Researcher: The target is a PemK family toxin from a toxin-antitoxin system of an unclassified Campylobacter.

Target sequence: MGLVLYGKWNRIKKEINNKENKRIKVGKIYWVHVGYNIGSEVYGKGNKFVRPVLVVKQINNIGLFLGIPLSSRNNKLYYEFIDSKNKVQYAMMFQIRTFSSKRVINLYGAIDDKSLLDIKNKIKDLYNL

Starting minibinder, 92 residues: QNLSLQQKANVLMAMIMLLVQEGKPKQARKLLRMLRKARSIEDMEQVMLFAREAYGAEYHEAMDILRAGEDDPYYDADDPNSPEYQRRKRQQ

Where does the binder sit?

Modeller: Its helices cover the target's Leu77, Phe94, Leu126 and Tyr127, while a long, acidic binder loop reaches the target's Trp31, Lys85 and Lys87. All structures and binding effects here are computed and would need confirming by experiment.

Researcher: Does V11L weaken or strengthen the binder's association with the target?

Modeller: It is predicted to strengthen it. Neither valine nor leucine at this helix 1 position steadily touches the target, so contacts don't explain the gain. Leucine favors helices more, which may help. This becomes the working design.

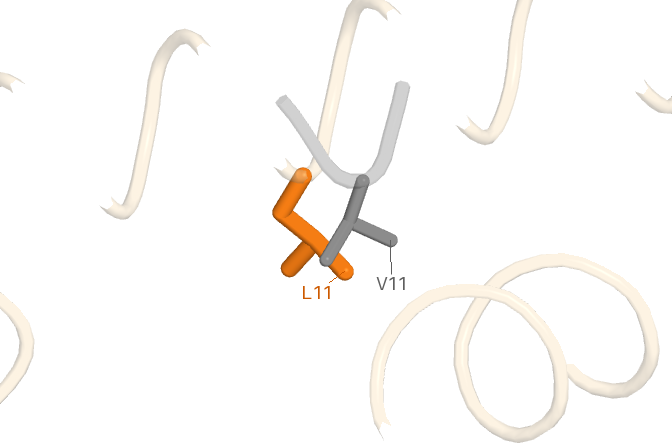
V11L, with no target residue close enough to draw; close-ups show the old side chain gray, the new one orange and target residues blue. Only one of the repeated predictions is pictured each time, with dashes for its possible hydrogen bonds; only those that persist from model to model count as bonds in the text.

Researcher: I need a binder at least as good as the working design. Does R29Y with E70D clear that bar?

Modeller: No, it is predicted to fall far short. The binder's Arg29, in helix 2, rests against target Leu129, and its Glu70, in helix 4, grazes target Lys48. The variant has no reliable placement, and neither mutation can be blamed individually.

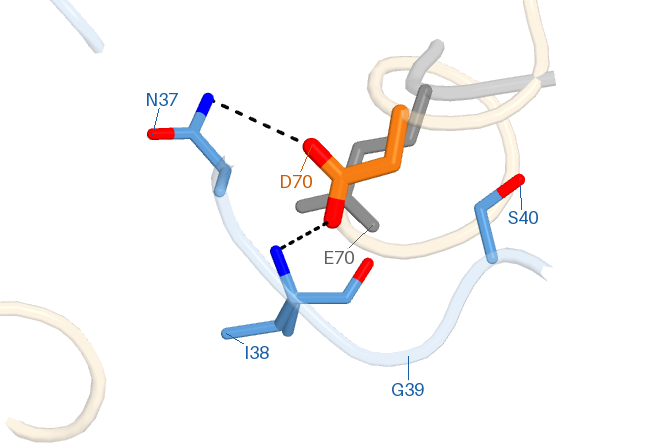
E70D with target Asn37, Ile38, Gly39 and Ser40.

Researcher: What is your best estimate for N10Y with V20K: stronger, weaker or preserved binding?

Modeller: Stronger, by this estimate. Both are in helix 1. Tyrosine keeps asparagine's contacts with target Phe94 and Gln95, offering a broader surface. Lysine trades valine's contact with target Leu129 for a salt bridge and a hydrogen bond to the backbone of target Asp125. The binder's Arg29 and Leu32 also leave Leu129. The credit can't be divided, and both mutations join the working design.

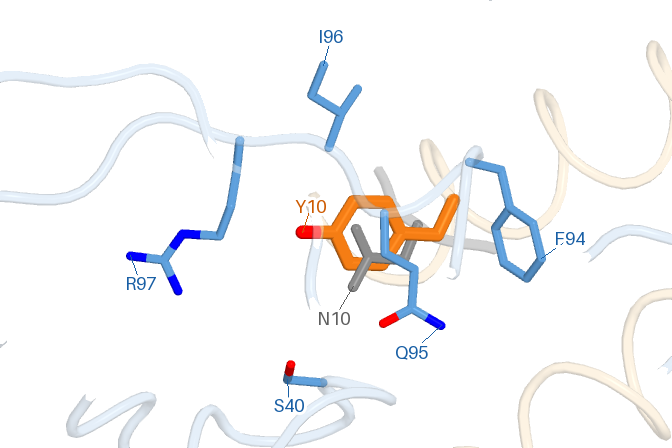
N10Y with target Ser40, Phe94, Gln95, Ile96 and Arg97.

Researcher: Following L32I and D79E, how does the binder compare with the working design?

Modeller: It is predicted to bind worse. In helix 2, Leu32 lies against target Tyr127, whereas isoleucine only brushes target Asn128. In the binder's loop, glutamate still touches target Trp31 but loses aspartate's hydrogen bond to it and the salt bridge to target Lys85. The binder's Lys20 salt bridge goes too. Either mutation could be responsible, and neither is kept.

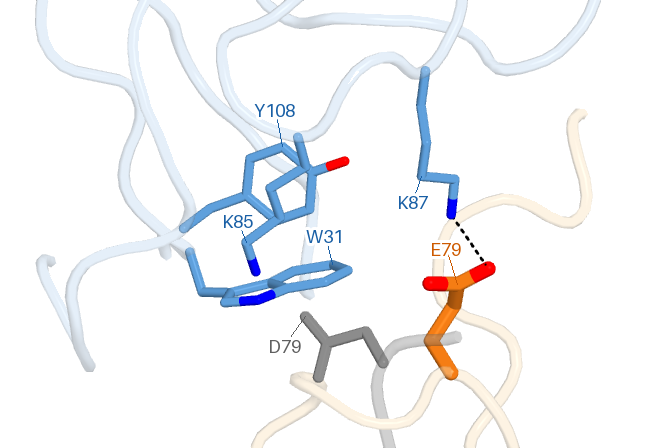
D79E with target Trp31, Lys85, Lys87 and Tyr108.

Researcher: Would E84D be preferred over the working design for engaging the target?

Modeller: No, neither is predicted to bind better. This loop position has no steady target contact with either acid. The binder's Tyr74 gains contact with target Tyr108, and its Asp76 a salt bridge to target Lys85, without net benefit. Glu84 stays.

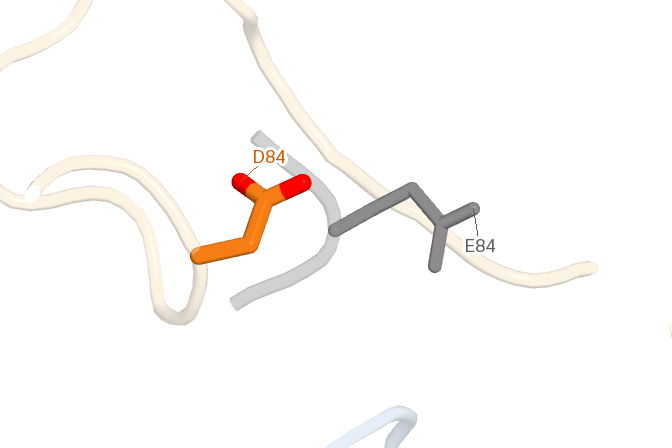
E84D, with the old binder laid onto the new pose and no target residue close enough to draw.

Researcher: Evaluate R67Y: better binder, worse binder, or equivalent?

Modeller: A far worse binder, as modelled, with no dependable pose. Arg67, in the binder's helix 4, has no lasting target contact, so the contacts leave this unexplained. It stays arginine.

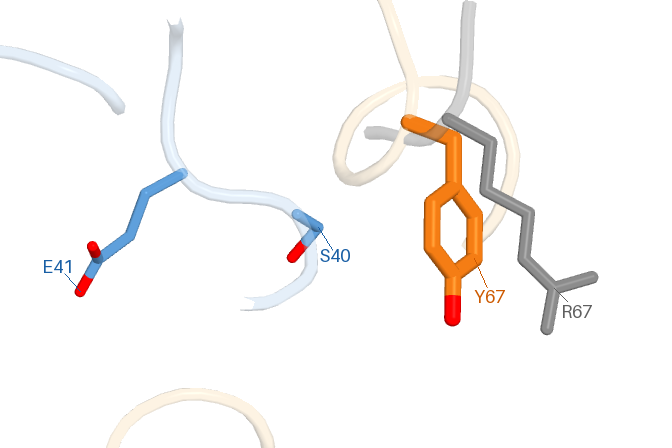
R67Y with target Ser40 and Glu41.

Researcher: Does D78A weaken or strengthen the association?

Modeller: Neither, in the prediction. Alanine gives up this loop residue's salt bridge to target Lys87, while the binder's Asn81 gains a backbone hydrogen bond to target Asn106. The bridge seems dispensable, perhaps because water competes for such charges. With no gain, Asp78 remains.

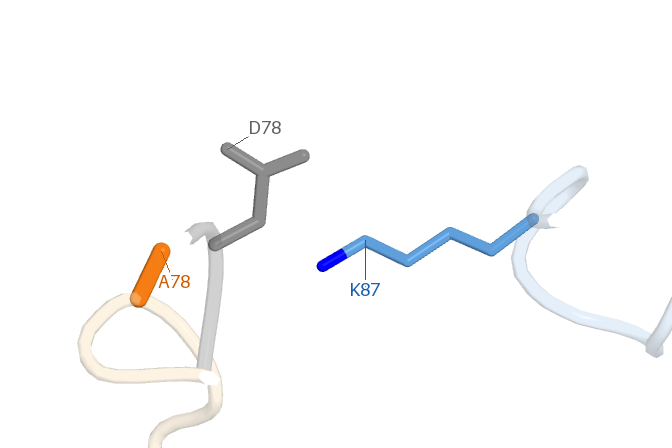
D78A with target Lys87.

Researcher: Is Y10F at least as good as the working design?

Modeller: No, it is predicted to fall well short. The binder's Tyr10 lies against target Phe94 and Gln95, but with phenylalanine the complex has no convincing arrangement. Only the hydroxyl is removed, suggesting that some polarity matters here, although no hydrogen bond from it is evident.

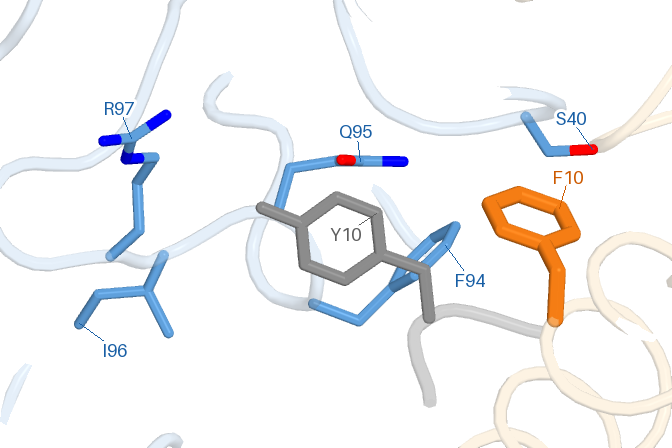
Y10F with target Ser40, Phe94, Gln95, Ile96 and Arg97.

Researcher: Would you estimate that I16T strengthens, weakens or preserves binding?

Modeller: Weakens it greatly, by this estimate. Ile16, in the binder's helix 1, meets target Leu126, and the threonine variant can't be placed reliably. A smaller, polar side chain probably covers that leucine poorly.

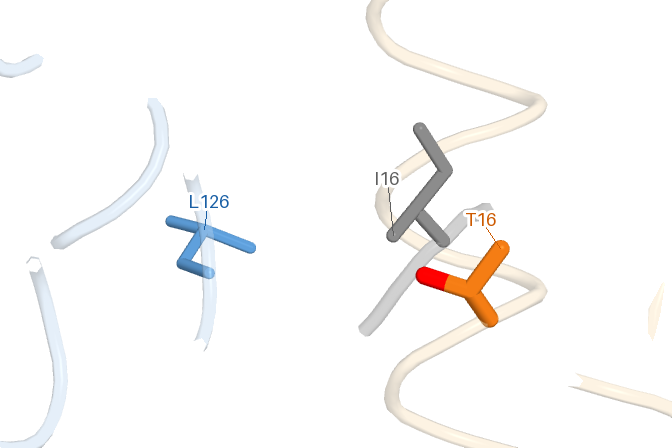
I16T with target Leu126.

Researcher: How does the binder compare after I65Q?

Modeller: It is expected to bind far worse than the working design. From helix 4, Ile65 nestles against target Asn75, Leu77 and Phe94. With glutamine no trustworthy pose emerges, plausibly because an amide is costly to bury on that largely hydrophobic patch.

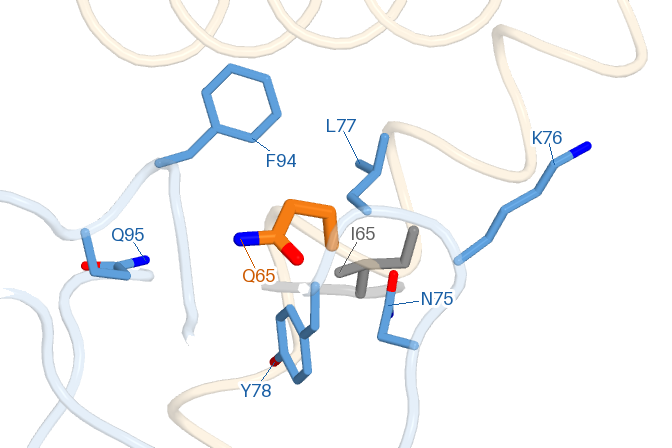
I65Q with target Asn75, Lys76, Leu77, Tyr78, Phe94 and Gln95.

Researcher: Would A14L with L32Y be preferred?

Modeller: No, the working design is predicted to bind much better. The binder's Ala14, in helix 1, touches target Phe94, and its Leu32 touches target Tyr127. Both side chains grow, and the placement becomes uncertain. Crowding is a reasonable guess, but it could arise at either position.

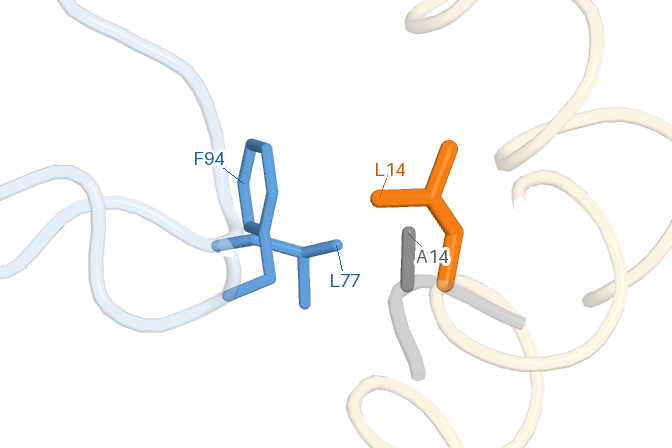
A14L with target Leu77 and Phe94.

Researcher: Evaluate A9N with S82M: better, worse, or equivalent?

Modeller: A better binder, by prediction. Position 9, in helix 1, makes no steady target contact before or after. In the loop, methionine touches target Trp31 as serine does, and its longer, nonpolar chain may suit the ring better. The binder's Tyr74 gains packing and a hydrogen bond with target Tyr108, and its Asn81 a backbone hydrogen bond to target Asn106. Both mutations enter the working design, their separate effects unknown.

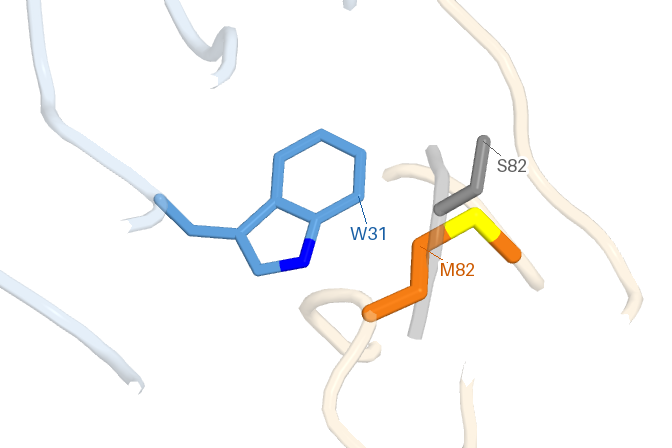
S82M with target Trp31.

Researcher: Does Y10F with Y74E weaken or strengthen the association?

Modeller: It is predicted to weaken it sharply, leaving no credible pose. The binder's Tyr74 fits among target Trp31, Pro52, Leu70, Ser71, Ser72 and Tyr108, hydrogen bonding to Gln89 and Tyr108. Glutamate seems a poor substitute for that ring, but Y10F is already very damaging alone, so the cost of Y74E is unclear.

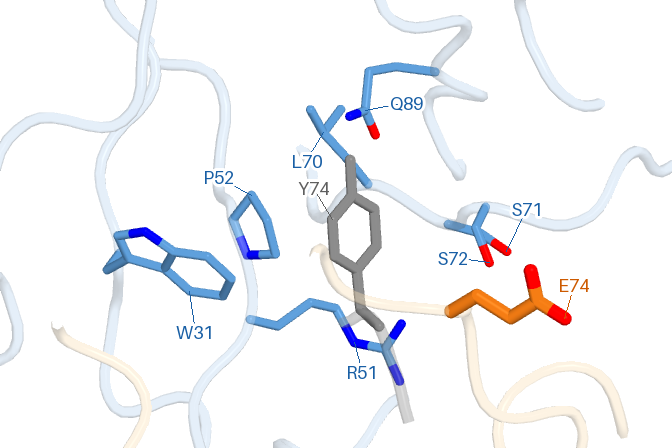
Y74E with target Trp31, Arg51, Pro52, Leu70, Ser71, Ser72 and Gln89.

Researcher: Does Y10E match or surpass the working design?

Modeller: No, it falls far short in the prediction. Tyrosine's packing against target Phe94 and Gln95 gives way to glancing contact with target Ser40 and Phe94. Since asparagine is tolerated at the start and phenylalanine fares badly, this position may want a side chain that is polar but uncharged.

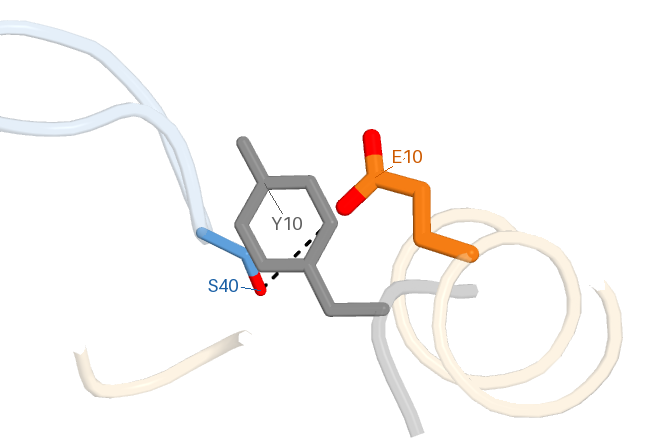
Y10E with target Ser40, the old binder laid onto the new pose.

Researcher: What is your estimate for L18Q: stronger, weaker or preserved binding?

Modeller: Much weaker, by this estimate. Leu18, in the binder's helix 1, leans on target Lys76 and Leu77, while the glutamine variant finds no clear pose. Leu77 probably needs a nonpolar partner, as I65Q also suggests.

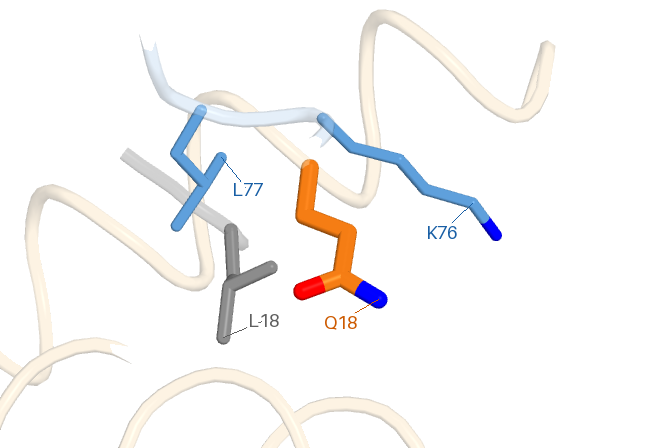
L18Q with target Lys76 and Leu77.

Researcher: Following E84D, now alongside A9N and S82M, how does the binder compare with the working design?

Modeller: It is predicted to bind better, and the mutation is kept. Neither acid steadily contacts the target, and the binder's Asn81 loses a hydrogen bond to the backbone of target Leu107, so contacts offer no explanation. The same mutation is neutral without A9N and S82M, so the benefit may depend on context.

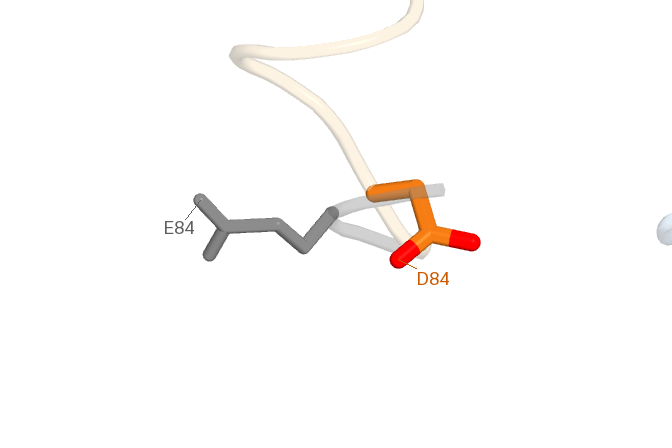
E84D, with no target residue close enough to draw.

Researcher: Which design is best overall?

Modeller: That one, carrying A9N, N10Y, V11L, V20K, S82M and E84D. It is predicted to bind far better than the start, with a confidently modelled interface.

Final sequence: QNLSLQQKNYLLMAMIMLLKQEGKPKQARKLLRMLRKARSIEDMEQVMLFAREAYGAEYHEAMDILRAGEDDPYYDADDPNMPDYQRRKRQQ

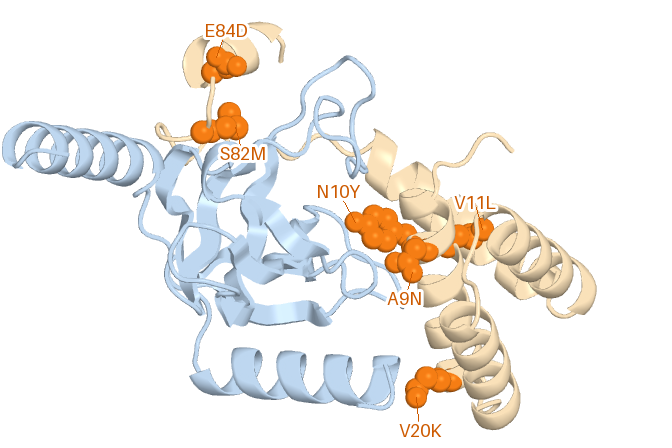
The final complex, target pale blue and binder pale orange, with side chains that differ from the start as orange spheres.

Researcher: What does this target want from a binder?

Modeller: The predictions favor hydrophobic cover for the target's Leu77, Phe94, Leu126 and Tyr127, supplied by the binder's Met13, Ala14, Ile16, Met17, Leu18, Leu32 and Ile65. They favor tyrosine at binder position 10, beside target Phe94. Around that patch, the binder's Lys20 and Glu61 pair with the opposite charges of target Asp125 and Lys76.

In the binder's loop, the favored design has Tyr74 for packing and hydrogen bonding, Met82 and Pro83 against target Trp31, and Asp76 and Asp79 facing target Lys87 and Lys85. Support for these comes from contacts and paired mutations, while the binder's Asp78 appears expendable.

The predictions argue against polar replacements at binder positions 16, 18 and 65, phenylalanine or glutamate at 10, tyrosine at 67, and enlarging 14 and 32 together.